The target was a DUF2237 domain-containing protein, with this sequence: MTDEPDRNVYGTELRPCSAEPETGFLRDGHCRHLRRDPGRHEVCAVLTEEFLQFSKSQGNDLMTPQPELDFPGLEPGDRWCLCLPRWIEAREAGHAPRIVLEATHERVLDEIDPDTLREYEFDPRDESD

The starting binder was a nanobody, numbered sequentially along its chain: QLQLVESGGGLVQPGGSLRLSCEASGFTFSGYDMGWYRQAPGKQRELVAFIDIDRHANYADSVKGRFTISRDNAKNTVYLQMNSLRPEDTAIYYCATIYTLPPMLSITKIYWGKGTPVTVSS

Co-folded model of the target and the binder:
Amino acid sequence: MTDEPDRNVYGTELRPCSAEPETGFLRDGHCRHLRRDPGRHEVCAVLTEEFLQFSKSQGNDLMTPQPELDFPGLEPGDRWCLCLPRWIEAREAGHAPRIVLEATHERVLDEIDPDTLREYEFDPRDESD
Amino acid sequence: QLQLVESGGGLVQPGGSLRLSCEASGFTFSGYDMGWYRQAPGKQRELVAFIDIDRHANYADSVKGRFTISRDNAKNTVYLQMNSLRPEDTAIYYCATIYTLPPMLSITKIYWGKGTPVTVSS
């Protein structure tokens, strides 16, 4: 094998984040770590209206469709591989979304303490009806 | 004008091999990361292999050990060597180039080729 498997923050196999819409630096549904990904699209977040509006205000517009990029625009409840700095920026501003830990790459632990990540763990029972 | 033209697809029996080629034009090929994706009928397009400008490669789990991606910057060409082919490898295979947009945008920009069909059948 010419490469190592991607692992999540639990040290197990990295799970898919979203195939619909298709997310990730490689648009393959996974929040992989890649040496040539300066944005580090490694955090699988469950988006909120609050985060989407905040991140747009900071130059990360995830709501507007961009057909030329096969990007349909995202809505609250969608999952997306966020750039690690964008998640940190949102957390520092009080707007960070919840994180799907089994779909979040272990390399985020280089920058974020595990207890901090657990504070933002997504619980499916928190979804509105 | 950016163009990616795939070739080398065809009909092959299970256990066989094919080598796909993708010739690129309209951009500085050596400065861009390249990938191969595939789309089977009724399924979403999926990553097969990715190779960066330093020739470091990543593979989908389903093809690891069977497929090899490579690039020849002198010929502006990326290759996919596909060995030990299985019926589930049947798909249209697309060459792609992947841009990293200006920093901290969580959307990547992907340009697609026209695709080359591969059928693995007895």

Every structure described here was predicted, and every judgment of binding was drawn from those models rather than from measurement.

The first step, Met104His in the binder's CDR3, left computed binding about where it was. Methionine had rested against the target's Pro85 and Arg86, with a hydrogen bond from its backbone to Arg86. Histidine kept that bond but gave up the packing, while the binder's Pro103 picked up target Pro38. The starting design remained the template, the best design so far and the one on which the next edit was made.

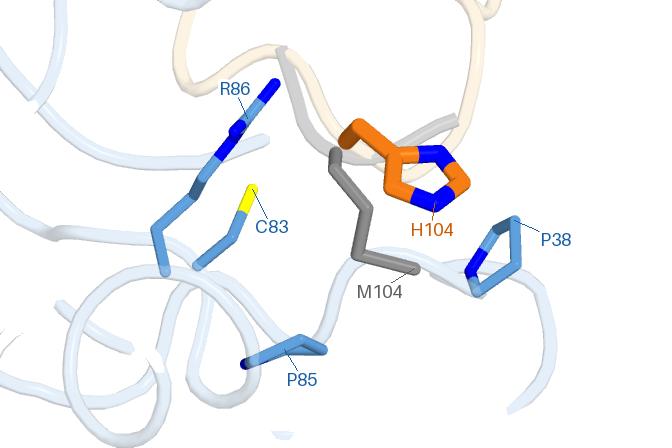
Met104His, with the old side chain in gray, the new one in orange, and target Pro38, Cys83, Pro85 and Arg86 in blue. Dashes in these pictures mark polar contacts in a single prediction; some don't hold up in repeat predictions, and the text doesn't count them.

Met104Leu also ranked about level with the template. Leucine reproduced both the packing on target Pro85 and Arg86 and the backbone hydrogen bond, as one might expect when one hydrophobic side chain replaces another of similar size.

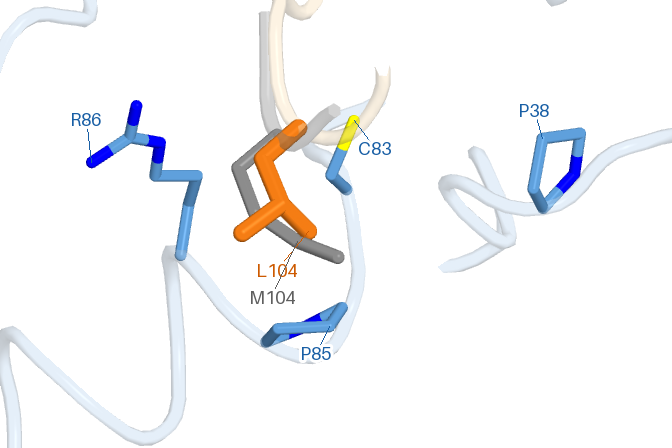
Met104Leu beside target Pro38, Cys83, Pro85 and Arg86.

With Ile107Thr, further along CDR3, computed binding went down. Isoleucine had lain against the target's Leu62 and Phe71, two hydrophobic loop residues. The threonine variant could not be placed with confidence, so its contacts were unknown, but a smaller side chain carrying a hydroxyl was probably a poor match for that greasy surface.

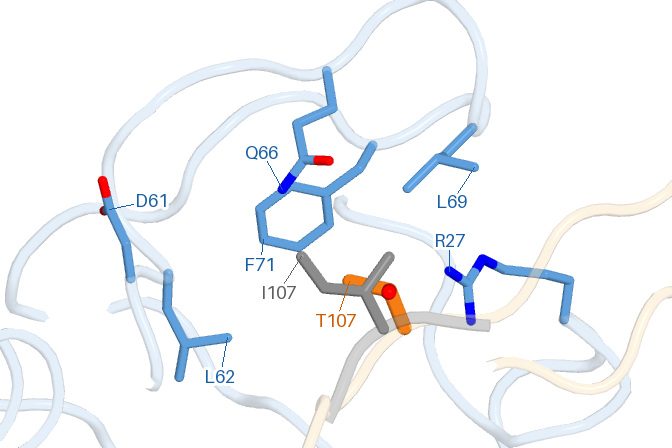
Ile107Thr among target residues including Leu62, Leu69 and Phe71.

Met104Thr made no appreciable difference to the ranking. Like histidine, threonine lost the packing on target Pro85 and Arg86 and held on to the hydrogen bond with Arg86, which came from the binder's main chain and needed no particular side chain.

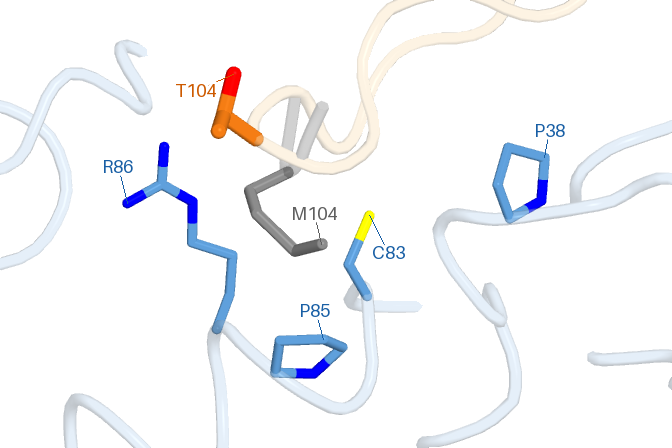
Met104Thr near Pro85 and Arg86 of the target.

Next came Ile110Tyr, toward the end of CDR3, and it ranked worse. Isoleucine had packed against target Arg27, whose long side chain offers nonpolar surface as well as charge. The larger tyrosine ring may not have fitted there, although the prediction gave no reliable arrangement in which to check this.

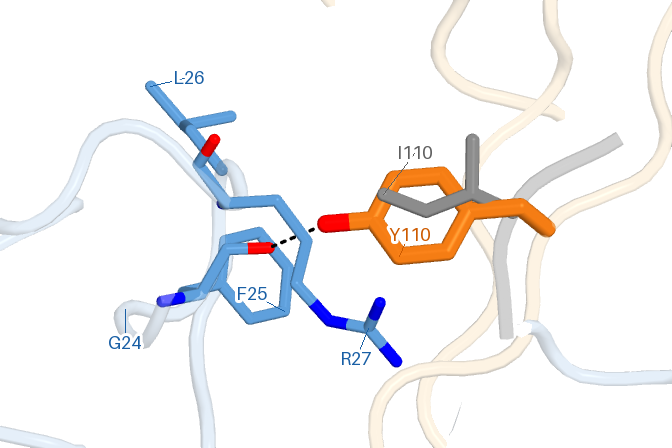
Ile110Tyr with the target loop from Gly24 to Arg27.

Computed binding held steady after Lys109Met. Both side chains at this CDR3 position leaned on target Leu69, which suggested that the contact used lysine's hydrocarbon stem and had little need of its positive charge. The template kept its lysine.

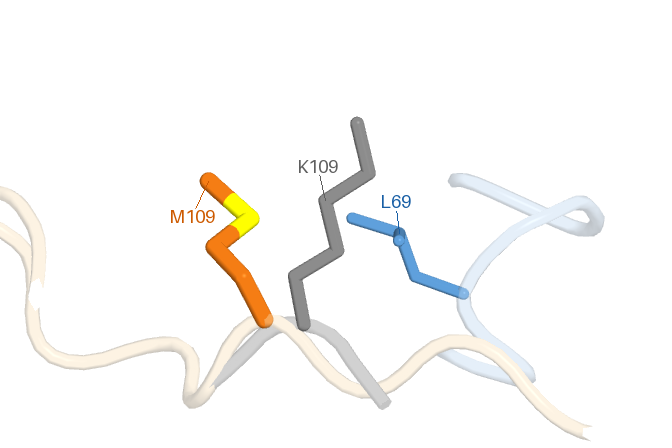
Lys109Met next to target Leu69.

Met104Gly removed a side chain altogether, and the design ranked much as before. The backbone hydrogen bond to target Arg86 survived, the packing on Pro85 and Arg86 went, and the binder's Leu101 gained a contact with target Leu69. With histidine, leucine, threonine and glycine all tolerated, the side chain at 104 seemed to contribute little, and methionine stayed in place.

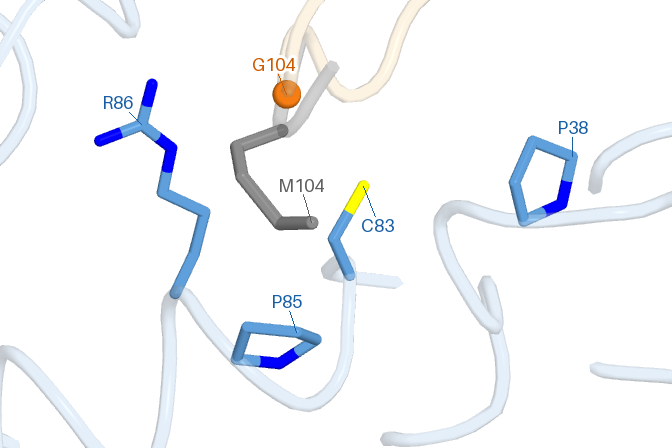
Met104Gly with target Pro38, Cys83, Pro85 and Arg86.

Ala57Thr, in CDR2, sent computed binding up and became part of the template. Alanine had only grazed Thr2 and Asp3 at the target's N terminus, and threonine just brushed Thr2, so the contacts did not explain the gain. A beta-branched residue may have suited the local backbone, but that was conjecture.

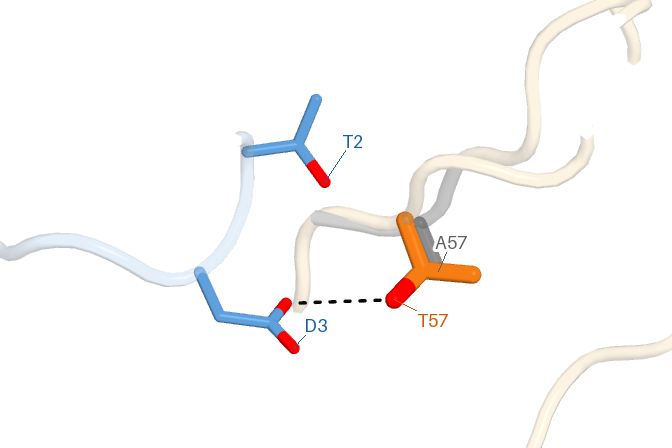
Ala57Thr near target Thr2 and Asp3.

On that new template, Ser106Asp in CDR3 ranked far better. Serine had made backbone hydrogen bonds to target Asn60 and Trp80, touched Leu62 and Leu82, and hydrogen-bonded to the backbone of Cys83. Aspartate sat differently, with its backbone bonded to target His41, packing against Asn60, Cys83 and Arg86, and a salt bridge to Arg86, which projects from a helix.

Elsewhere, the binder's His56 reached target Met1 and its Leu105 reached Pro38, while its Asp52 lost a salt bridge to target Arg35. Pairing a carboxylate with Arg86 was the likeliest source of the large gain, though the rearranged contacts around it may have shared in it. Asp106 was carried forward along with Thr57.

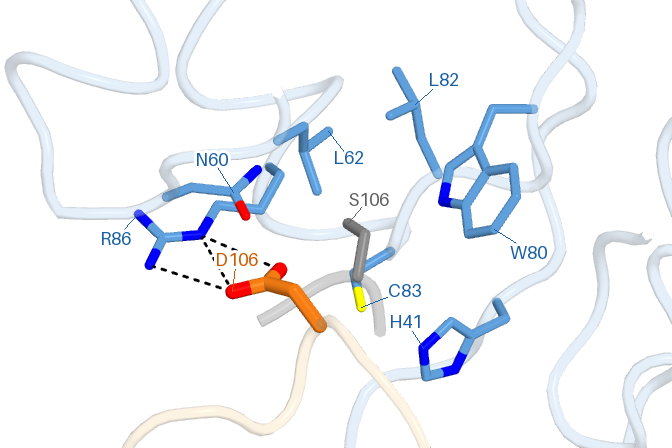
Ser106Asp among target residues including His41, Asn60, Cys83 and Arg86.

Computed binding went down with Phe50Val, at the start of CDR2. The phenyl ring had spanned target Leu26 and Leu34, whereas the shorter valine reached only Leu26. CDR3 changed too: Asp106 lost its salt bridge to target Arg86, and Leu105 left target Pro38. The binder's Met104 and Pro103 took up those two partners, respectively, and its Asp52 paired with target Arg35 again, but apparently none of this made up for the losses.

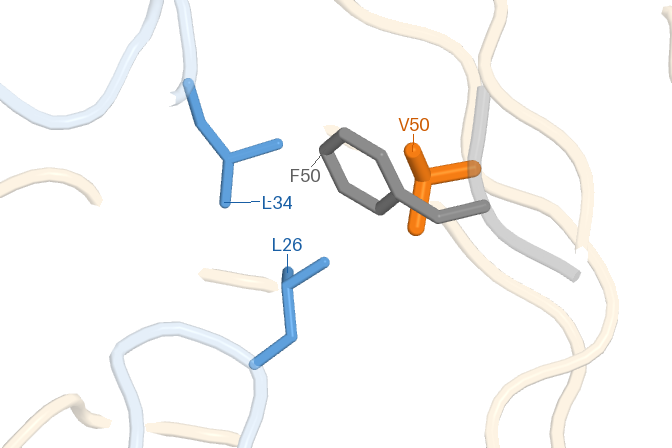
Phe50Val with target Leu26 and Leu34.

The step to Ile107Tyr ranked far worse. In the current template, isoleucine was nestled against target Leu62, Leu69 and Phe71, and with tyrosine no trustworthy model of the complex emerged. Since both a smaller and a larger hydroxyl-bearing residue had done badly, this patch appeared to call for a fully nonpolar side chain of about isoleucine's size.

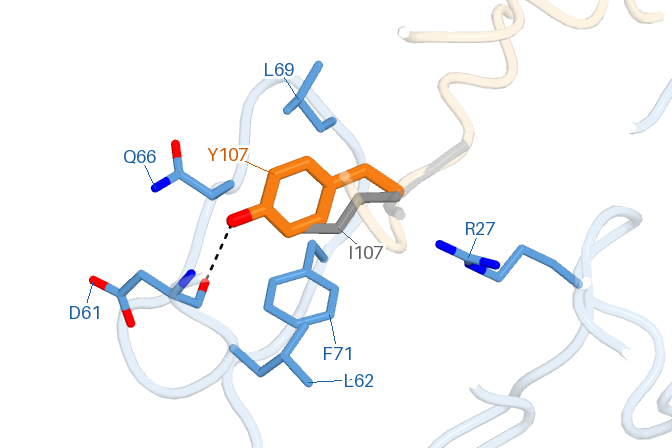
Ile107Tyr with target Arg27, Asp61, Leu62, Gln66, Leu69 and Phe71.

His56Trp, in CDR2, brought computed binding down sharply. Histidine had touched target Met1 and Arg35 and hydrogen-bonded to the arginine; tryptophan kept only the packing on Arg35. Across the interface, the binder's Asp106 lost its hold on target Asn60 and its salt bridge to Arg86, and Leu105 came off target Pro38. The bulkier ring may have shifted how the whole binder sat. New contacts from binder Asp52, Thr100 and Met104 to target Arg35, Pro38 and Pro85, respectively, did not rescue it.

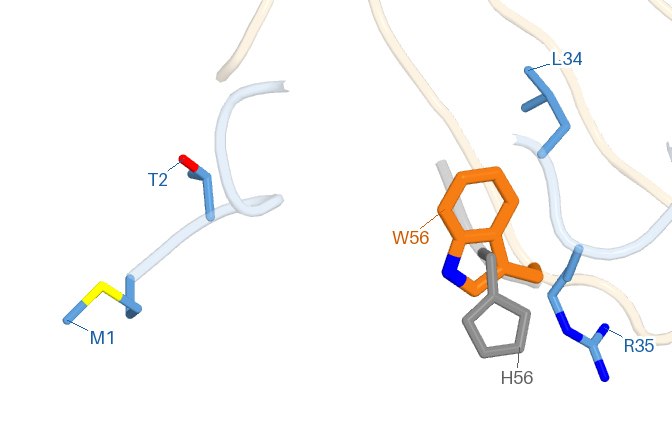
His56Trp beside target Met1, Thr2, Leu34 and Arg35.

Lys109Tyr ranked below the template. Tyrosine lay on target Leu69 just as lysine had, so the contacts offered no clear reason. Methionine had been tolerated here on the starting design, which made the shape of a rigid ring a more plausible cause than the loss of charge.

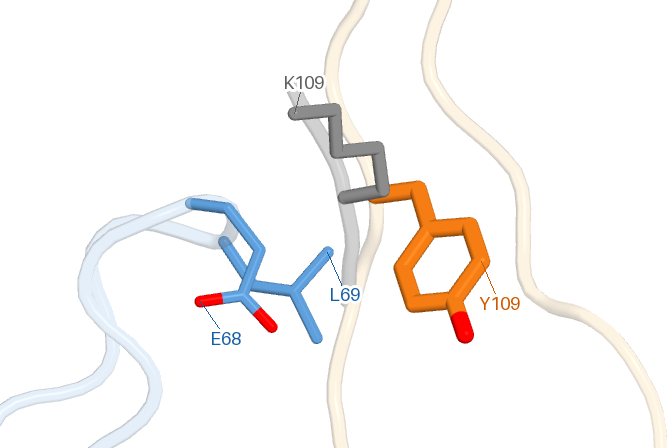
Lys109Tyr near target Glu68 and Leu69.

After Thr108Ser, which trimmed a methyl group from CDR3, computed binding went down. Serine kept threonine's hydrogen bond to the backbone of target Phe25, its packing on that residue and its backbone bond to Arg27, and it even added another hydrogen bond to Arg27.

The losses lay further off, where the binder's Phe50, Leu105 and Asp106 gave up their respective contacts with target Leu34, Pro38 and His41. In exchange, its Ile98, Thr100 and Pro103 found target Leu26, Arg36 and Pro38. The local contacts did not account for the result, but threonine's branching may have helped hold the loop in a favorable shape.

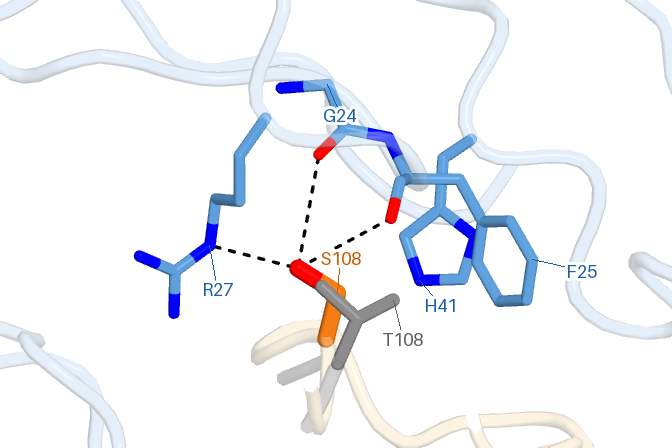
Thr108Ser with target Gly24, Phe25, Arg27 and His41.

Leu101Glu ranked better, and the edit joined Thr57 and Asp106 in the template. Neither leucine nor glutamate at this CDR3 position made a consistent contact with the target, so no direct interaction explained the improvement. If the position faced solvent, a charged side chain might simply have been more at home there than a hydrophobic one.

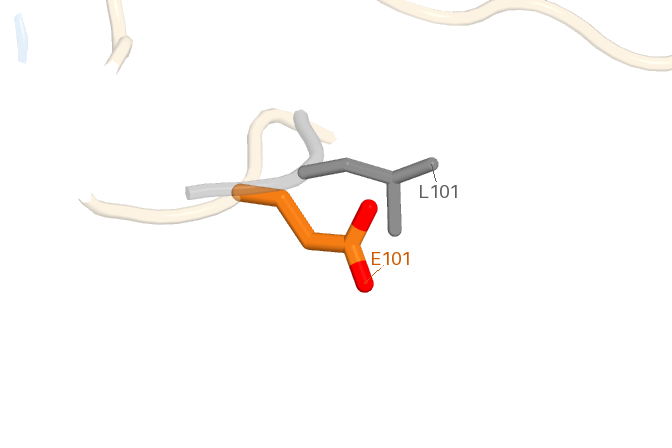
Leu101Glu, with no target residue near enough to be drawn.

Gly31Glu, in CDR1, left computed binding essentially unchanged and was not kept. Glycine had been at the very edge of contact with target Arg36, and so was glutamate. No salt bridge formed, suggesting that an acid merely in the neighborhood of an arginine was of little use.

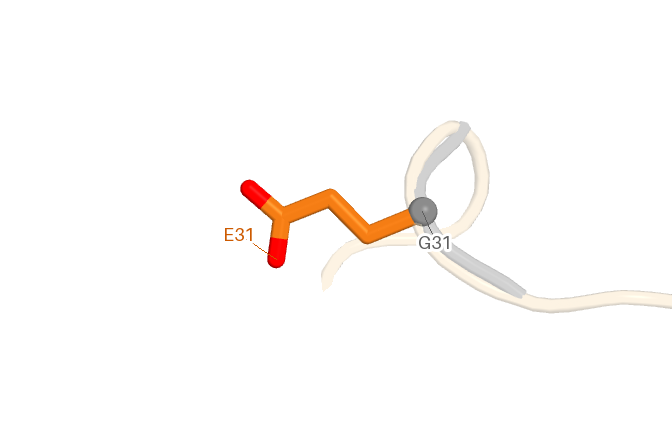
Gly31Glu, shown without target residues because none lay close enough.

With Asp52Tyr in CDR2, the design ranked far worse. Aspartate had packed against target Arg36, and tyrosine touched both Arg35 and Arg36. However, the binder's Leu47 lost target Asp28 and its Phe50 lost Leu34. A new contact between binder Ile98 and target Leu26 did not offset this, nor did the separation of binder Asp61 from the like-charged target Glu13. A small acid probably suited the two arginines even without a salt bridge, and the ring may have pushed its neighbors out of position.

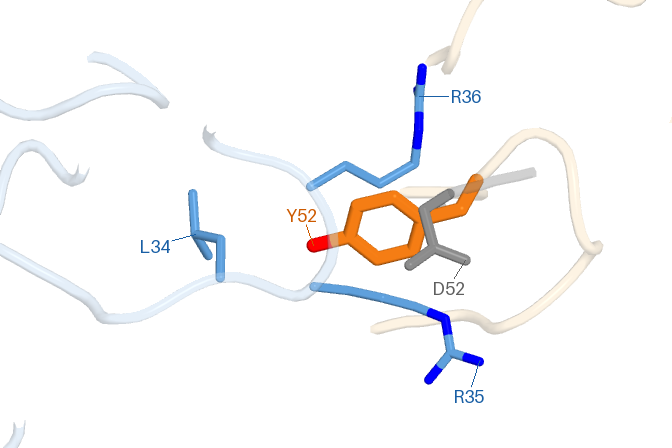
Asp52Tyr beside target Leu34, Arg35 and Arg36.

Thr100Glu, in CDR3, drove computed binding a long way down. Threonine had rested on target Phe25. Glutamate abandoned that contact and, although it hydrogen-bonded to the backbone of target Gly39, brought its negative charge close to Asp37. The binder's Leu105 moved from target Pro38 and Gly39 to Asn60, its Met104 returned to Pro85 and Arg86, and its Asp106 lost the backbone bond to His41. Charge repulsion and the resulting disturbance of the loop were the likely causes.

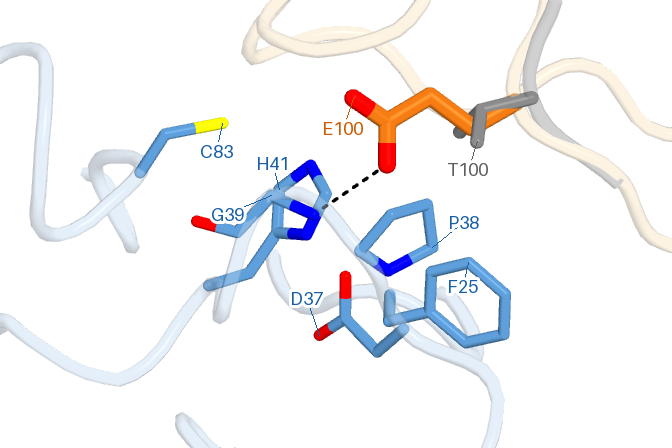
Thr100Glu among target residues including Phe25, Asp37, Pro38 and Gly39.

The best design overall carried Ala57Thr/Leu101Glu/Ser106Asp. It ranked far better than the start, its interface was predicted with confidence, and its sequence was: QLQLVESGGGLVQPGGSLRLSCEASGFTFSGYDMGWYRQAPGKQRELVAFIDIDRHTNYADSVKGRFTISRDNAKNTVYLQMNSLRPEDTAIYYCATIYTEPPMLDITKIYWGKGTPVTVSS

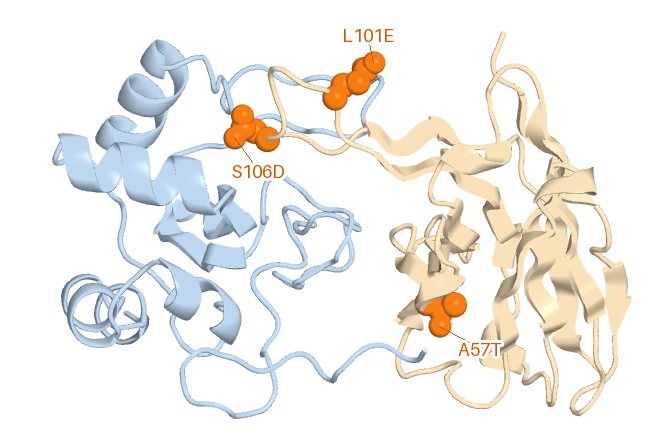
The whole final complex, with the target in pale blue, the binder in pale orange, and the side chains that differ from the start as orange spheres.

Taken together, the predictions favored a binder that gripped this target through CDR3 positions 106 to 110. The clearest gain came from aspartate at 106, within salt-bridging reach of target Arg86. Next to it, they preferred isoleucine at 107 against target Leu62 and Phe71, threonine at 108 along Phe25 and Arg27, a flexible chain such as lysine or methionine at 109 on Leu69, and isoleucine at 110 on Arg27. In CDR2, they favored phenylalanine at 50 to span target Leu26 and Leu34, a small acid at 52 by Arg36, and a hydrogen-bonding histidine at 56 by Arg35.

Threonine at 57 and glutamate at 101 were preferred for reasons the contacts did not reveal, while 104 accepted every side chain tried on the starting design. The final model also showed salt bridges from binder Asp33 to target Arg36 and from binder Arg45 to target Asp70, along with framework contacts from Tyr37, Gln44, Leu47 and Trp112, though no edit tested these. The predictions disfavored large aromatic replacements at 52, 56, 107, 109 and 110, smaller side chains at 50, 107 and 108, and an acid at 100, where threonine could lie on target Phe25 without bringing a negative charge up against Asp37.